Side chain replacements in a minibinder against a Balneolaceae cytochrome c domain-containing protein

Our target was a cytochrome c domain-containing protein from Balneolaceae: MFDKISPAKTLYLGLTFIFCAFITIQCTTEQPNNDSSASQQEAQKAKEDTPELADAMGQLQTYLHKYALAVEAKNHELATFYFHEVRASSEGIKENIPGYEGYDIERFMTMMFDPAVEPVEKALANKNWDEVRQKTIDLVDSCNSCHNATAHGFVKIKPGFNNNPFNQDFSAPE

Our starting design was a minibinder of 76 residues: SERHEALVEELLALVAELRRKAAGQPKISPDTAFLLDLFAPDKDASVFPPSNLEILIDAVRKRIAAIDASTDAEDN

Backbone model:
Amino acid sequence: MFDKISPAKTLYLGLTFIFCAFITIQCTTEQPNNDSSASQQEAQKAKEDTPELADAMGQLQTYLHKYALAVEAKNHELATFYFHEVRASSEGIKENIPGYEGYDIERFMTMMFDPAVEPVEKALANKNWDEVRQKTIDLVDSCNSCHNATAHGFVKIKPGFNNNPFNQDFSAPE
Amino acid sequence: SERHEALVEELLALVAELRRKAAGQPKISPDTAFLLDLFAPDKDASVFPPSNLEILIDAVRKRIAAIDASTDAEDN
Repeated sequence: MFDKISPAKTLYLGLTFIFCAFITIQCTTEQPNNDSSASQQEAQKAKEDTPELADAMGQLQTYLHKYALAVEAKNHELATFYFHEVRASSEGIKENIPGYEGYDIERFMTMMFDPAVEPVEKALANKNWDEVRQKTIDLVDSCNSCHNATAHGFVKIKPGFNNNPFNQDFSAPE
Repeated sequence: SERHEALVEELLALVAELRRKAAGQPKISPDTAFLLDLFAPDKDASVFPPSNLEILIDAVRKRIAAIDASTDAEDN
């Protein structure tokens, strides 16, 4: 028959287990190198993803503005070139930055932005400049609708047809 | 405007139809779920300009048609 130590040893193990579990939880929580490393990597990744979306949207906006300036000048080759860049930028966002702050950015663009692209392309192909201008306004409306639907309604995009801030000549050949 | 109000009314009627048809589906496509969430009862569809309402009406119609087509295939 085991002596009295077995019952007291069980109580010690129980108390030690509770204390070790508490220490283990604290040690796990206070493994600052590992948790700090992981937390710093998670925070750094989150910061990189956030600037990445803002930078990508800025690039899209710049191409859209240059496209609109080419449209105003009726420079078909330049308008077509910059509209390809608008599309490429939007595809890059969907592929590389599909989510932001819990929003499905890829689906917002697919459902709201992409359907406004096709009418612009058709109008460009027909060289119908009045239609191109109108469908460009509709496309910009889709940008702003997405911003509103994602709690970013304070970001309002304009086409910028008549405001050339670039060191570039948009005029049509001849 | 009367056109804007008419588009909102048409959209919400189509969303109600989509919601009813989606409830009968064992699996809801992500596009259907997105449209139903975008136009949940607590959302204000009137914030969308007319051109976007037309796009979204067309998207909802396409989702309804996709559900109808899958139902017809099962009945073959």

The site lay on a helical face of the target. From the binder's second helix, Asp31, Phe34 and Leu35 met a patch formed by target Arg107, Phe108 and Met111. Binder Phe48 and Pro49, in a loop, reached target Met112, Asp141 and Ser145. From the binder's third helix, Ser51, Asn52 and Ile55 covered target Pro115, Ala116, Asp138, Ser142 and Ser145.

Every structure here was predicted, and every outcome came from comparing computed interfaces, with nothing measured. Each mutant was made from the best design so far, the current lead, and judged against it.

1. Where Phe34Val and Pro49His were made together, predicted affinity fell sharply. In the starting design, binder Phe34 rested against target Arg107, Phe108 and Met111, and binder Pro49 against target Asp141. The mutant could not be placed reliably on the target. A short valine may have failed to cover the ring's patch, but either replacement could have contributed.

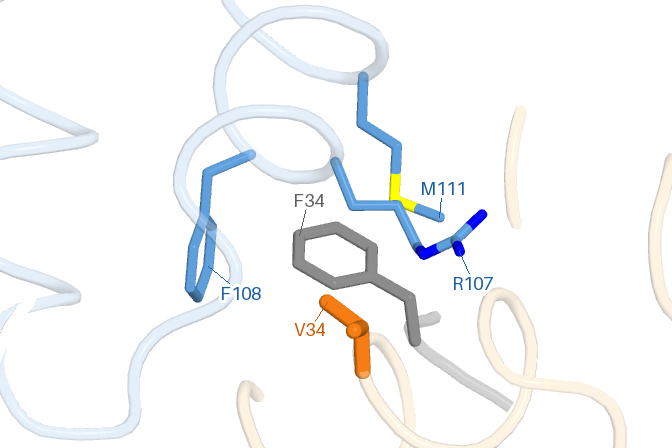
Phe34Val is shown beside target Arg107, Phe108 and Met111, with the old side chain gray, the new one orange and the target's residues blue. Only one of the repeated predictions is pictured each time, with dashes for its possible hydrogen bonds; the text counts only contacts that most of the models share.

2. It seemed that Asp31Gln left modelled affinity far lower. Binder Asp31 had formed a salt bridge with target Arg107 while touching target Met111. The neutral glutamine kept the methionine contact but lost the bridge, which suggested that the charge pairing mattered.

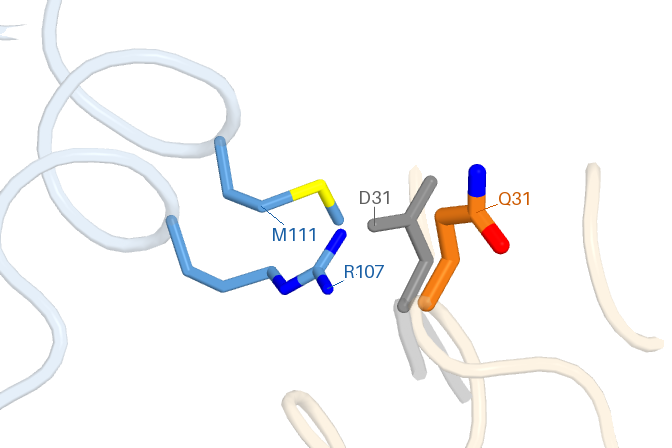
Asp31Gln is shown with target Arg107 and Met111.

3. Asp31Thr with Phe34Val, compared with the current lead, was predicted to reduce affinity greatly. The binder's second helix gave up both the charge facing target Arg107 and the ring against target Phe108 and Met111. No trustworthy arrangement of the complex emerged, so the new contacts could not be read.

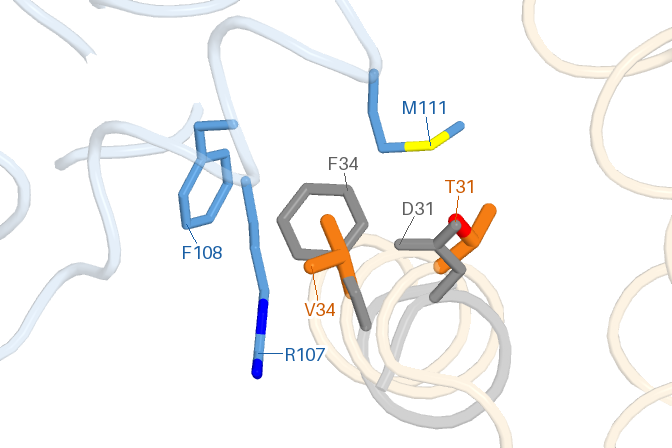
Asp31Thr and Phe34Val appear beside target Arg107, Phe108 and Met111.

4. Pro30Phe with Phe34Leu yielded a binder expected to grip the target much less firmly. Binder Pro30, also in the second helix, had only grazed target Arg107. Leucine kept position 34 hydrophobic, though perhaps without the flat face that suited target Phe108. The mutant's placement was uncertain, and the added bulk at position 30 may also have hurt.

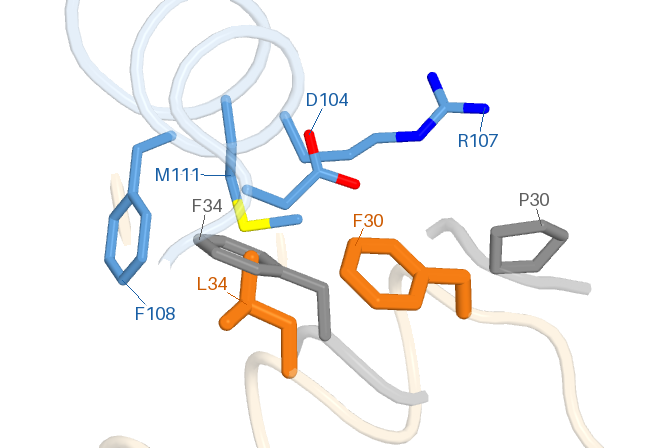
Pro30Phe and Phe34Leu are drawn with target Asp104, Arg107, Phe108 and Met111.

5. Where Asn52Tyr was made, computed affinity dropped. Binder Asn52 had touched target Ser142 and hydrogen-bonded to target Ser145. Tyrosine touched both serines but bonded instead to the backbone of target Met112. Binder Phe34 and Leu38 also gained contact with that methionine, and binder Ser51 traded simple contact with target Asp138 for a hydrogen bond. These gains did not explain the result, although the rigid ring may have fitted poorly beside the serines.

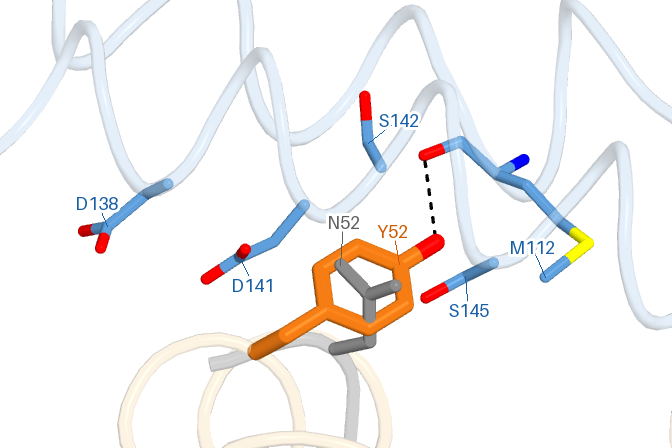
Asn52Tyr is shown among target Met112, Asp138, Asp141, Ser142 and Ser145.

6. Phe48Tyr appeared to leave predicted affinity higher, and this mutant became the current lead. In the binder's loop, either ring lay against target Met112 and Ser145, so the contacts offered no clear explanation. Tyrosine keeps the aromatic surface and adds a hydroxyl, which may have suited this partly polar spot.

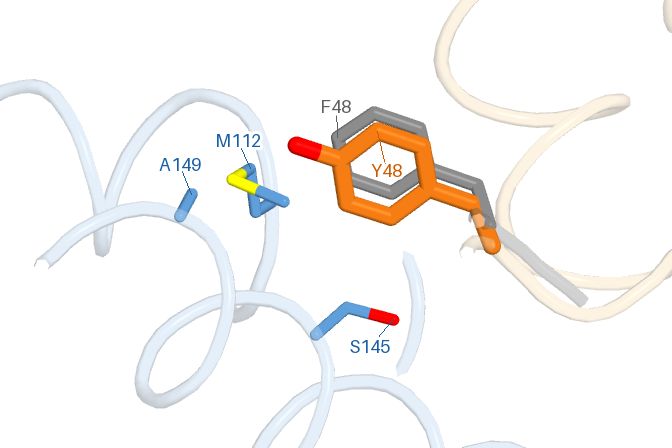
Phe48Tyr appears with target Met112, Ser145 and Ala149.

7. Ile55Val, compared with the new lead, was predicted to reduce affinity. From the binder's third helix, isoleucine had reached target Pro115 and Ala116. Valine, one carbon smaller, reached only the proline, and the lost hydrophobic contact was the likely cost.

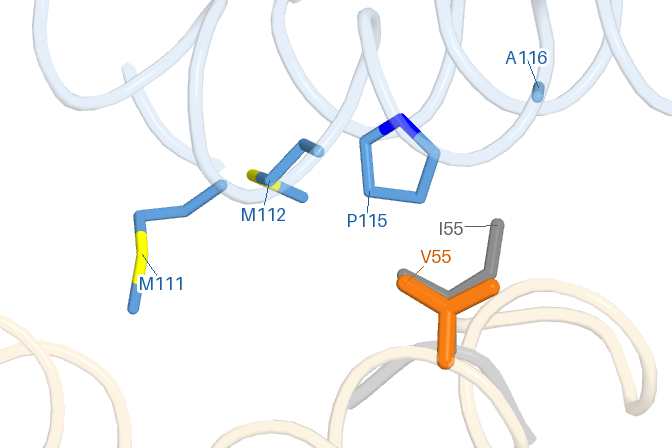
Ile55Val is drawn beside target Met111, Met112, Pro115 and Ala116.

8. Phe34Arg yielded a binder modelled to hold the target far less firmly. The ring that had met target Arg107, Phe108 and Met111 became a flexible, positive side chain, and the binder found no dependable position. Arginine was plausibly a poor match for a largely hydrophobic patch that already bore a positive charge.

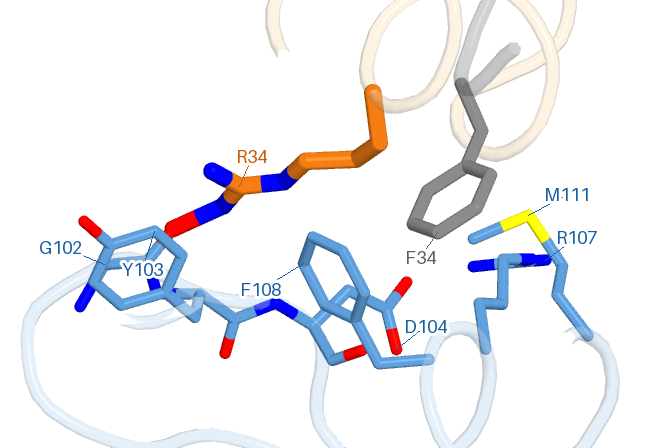
Phe34Arg is shown with nearby target residues, including Asp104, Arg107, Phe108 and Met111.

9. Where Ile57Arg was made, predicted affinity was essentially preserved. Neither side chain at binder position 57 made lasting contact with the target, which probably explained why so large a chemical change mattered so little. The replacement was not carried forward.

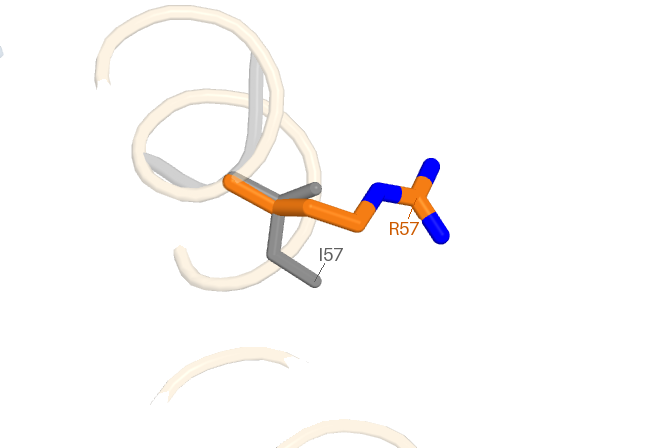
Ile57Arg is shown with no target residue close enough to be drawn.

10. It seemed that Phe34Tyr left computed affinity much lower. Only a hydroxyl was added to the binder ring facing target Arg107, Phe108 and Met111, yet the complex could no longer be modelled with confidence. The same change had helped at binder position 48. Here there may have been no room for the hydroxyl, or no partner to offset burying it.

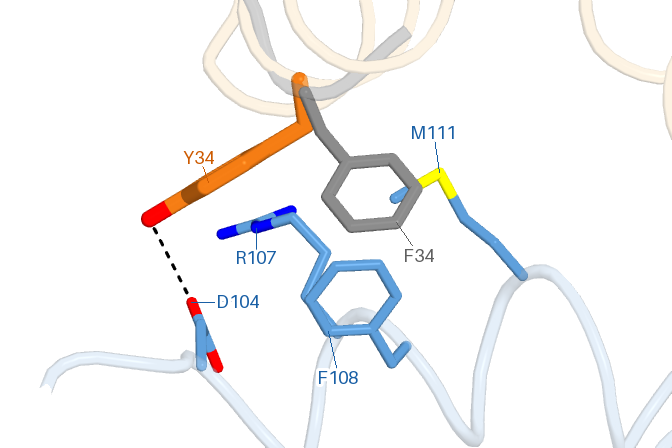
Phe34Tyr appears beside target Asp104, Arg107, Phe108 and Met111.

11. Asp31Ser, set against the current lead, was predicted to reduce affinity steeply. Serine still touched target Met111 and made a hydrogen bond to target Arg107 in place of the salt bridge. Elsewhere, binder Asn52 lost contact with target Ser142. A neutral hydrogen bond was apparently no substitute for paired charges.

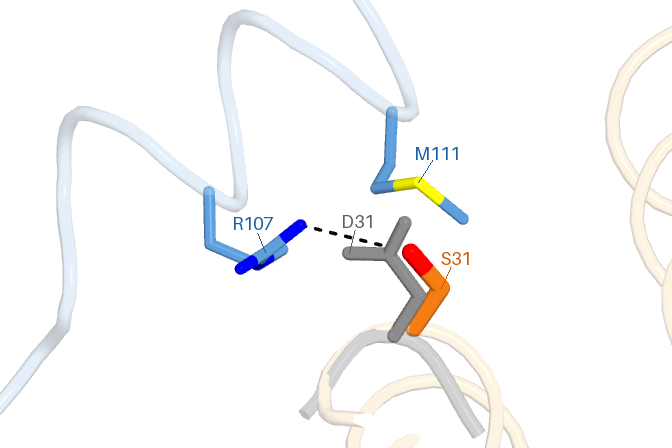
Asp31Ser is drawn with target Arg107 and Met111.

12. Asp31Thr, this time alone, yielded a binder expected to grip far less firmly. Threonine stayed against target Met111 but lost the link to target Arg107. Glutamine, serine and threonine differ in size and shape, so their shared outcome pointed to the missing negative charge.

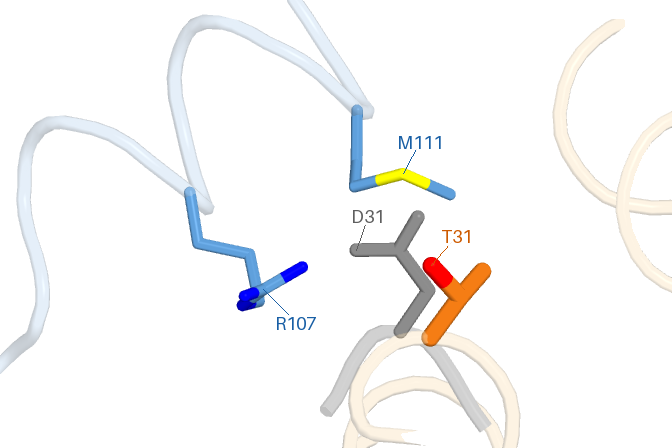
Asp31Thr is shown beside target Arg107 and Met111.

13. Where Pro30Lys and Asn52Gln were made together, predicted affinity climbed, and both joined Tyr48 in the current lead. Binder Lys30 lay against target Arg107, which proline had only brushed, though this brought like charges close. Binder Gln52 gave up asparagine's hydrogen bond to target Ser145 for one to the backbone of target Met112, and nestled against Met112, Ser142 and Ser145. Tyrosine had made that backbone bond too and fared worse, so any benefit from glutamine may have depended on its slimmer, more flexible shape. Neither replacement was tested alone, so neither could take the credit.

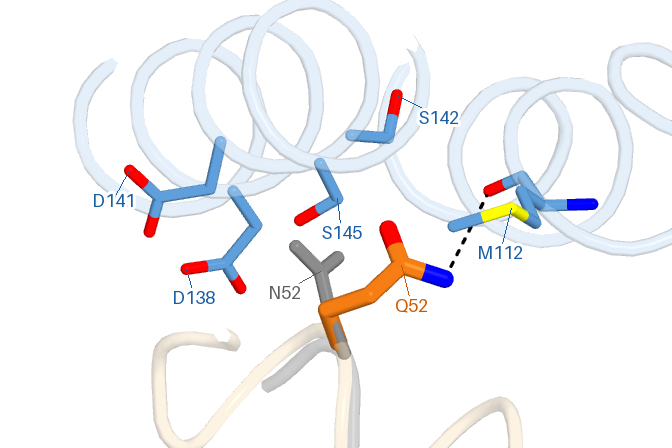
Asn52Gln appears among target Met112, Asp138, Asp141, Ser142 and Ser145.

14. Ile57Arg, repeated on this new lead, seemed to leave modelled affinity about where it was. Binder position 57 again had no consistent target contact before or after. Binder Phe34 and Leu56 gained contact with target Met112, but without evident benefit, and the lead kept its isoleucine.

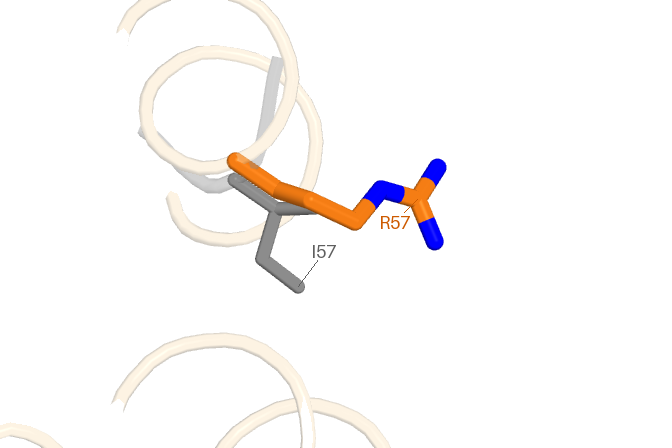
Ile57Arg appears without target residues, none being near enough to draw.

15. Ala13Gly, compared with the current lead, was predicted to roughly preserve affinity. This position lay in the binder's first helix, and neither residue engaged the target in a sustained way. Glycine tends to destabilize helices, but no such cost showed at the interface. The lead stayed as it was.

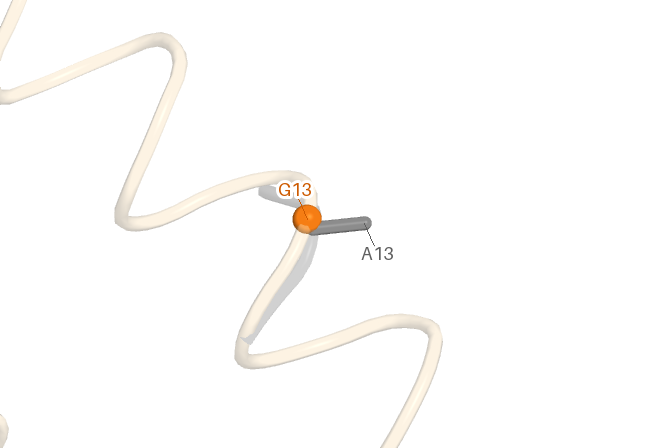
Ala13Gly is shown with no target residue within drawing range.

16. Ala13Gly with Pro50Asp yielded a binder computed to grip about as firmly as the current lead. Neither binder position held a stable target contact, before or after. Although position 50 in the third helix sat between interface residues, its side chain apparently contributed little. Neither replacement was retained.

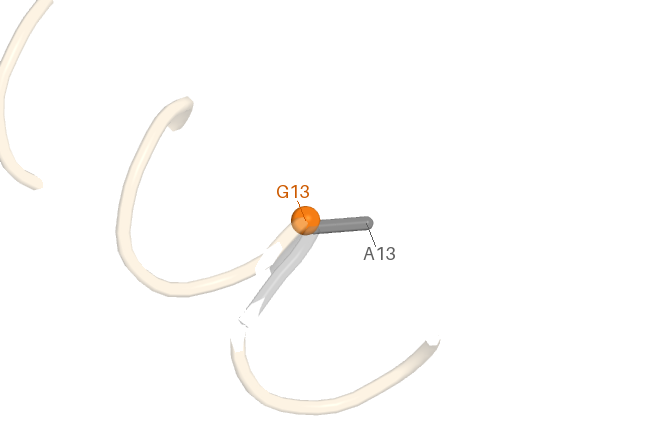
Ala13Gly is seen in close-up, too far from the target for any of its residues to appear.

17. Where Tyr48Asn and Ser51Arg were made together, predicted affinity declined. In the current lead, binder Tyr48 lay against target Met112, Ser145 and Ala149, whereas asparagine only skimmed Met112 and Ser145. Binder Arg51 touched target Asp138, as serine had, without forming a salt bridge. Losing the ring's broad surface seemed the likelier cause, but the two replacements were not separated.

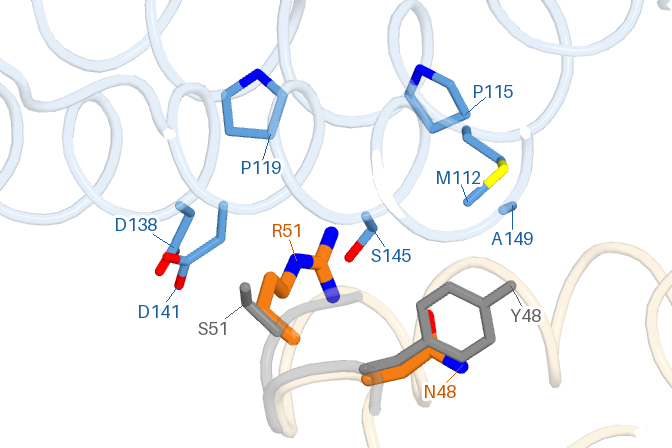
Tyr48Asn and Ser51Arg are drawn with nearby target residues, including Met112, Asp138, Ser145 and Ala149.

The best design overall was mutant 13, which carried Pro30Lys, Phe48Tyr and Asn52Gln. Its predicted binding ranked far above that of the starting design, and its interface was modelled with confidence.

Its sequence was: SERHEALVEELLALVAELRRKAAGQPKISKDTAFLLDLFAPDKDASVYPPSQLEILIDAVRKRIAAIDASTDAEDN

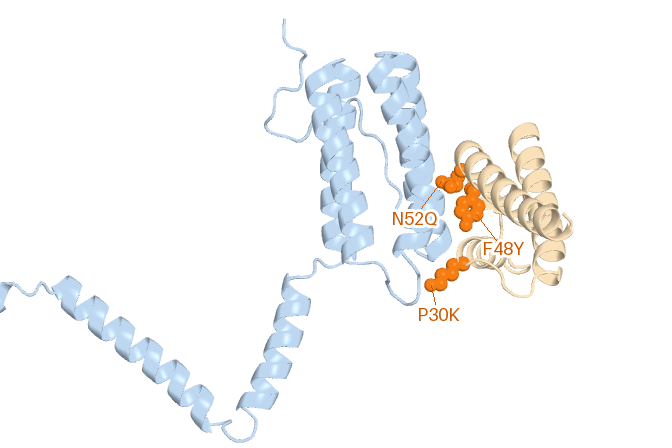
The whole final complex is shown with the target pale blue, the binder pale orange and the side chains that differ from the start as orange spheres.

So what did this target want from a binder? At target Arg107, Phe108 and Met111, the predictions favored a negative charge beside a plain aromatic ring. Binder Asp31 supplied the salt bridge and binder Phe34 covered the patch, with neighboring Leu35 also touching the methionine.

Around target Met112 and Ser145, they favored an aromatic residue at binder position 48, tyrosine over phenylalanine, and an amide at position 52, where glutamine did best in the company of binder Lys30. At binder position 55, they preferred a hydrophobic side chain long enough to reach both target Pro115 and Ala116. Binder positions 13, 50 and 57 tolerated the replacements tried but offered no gain.

Above all, the predictions argued against neutral residues at binder position 31 and against exchanging binder Phe34, even for tyrosine. Less severely, they disfavored tyrosine at 52, the shorter valine at 55, and asparagine at 48 paired with arginine at 51.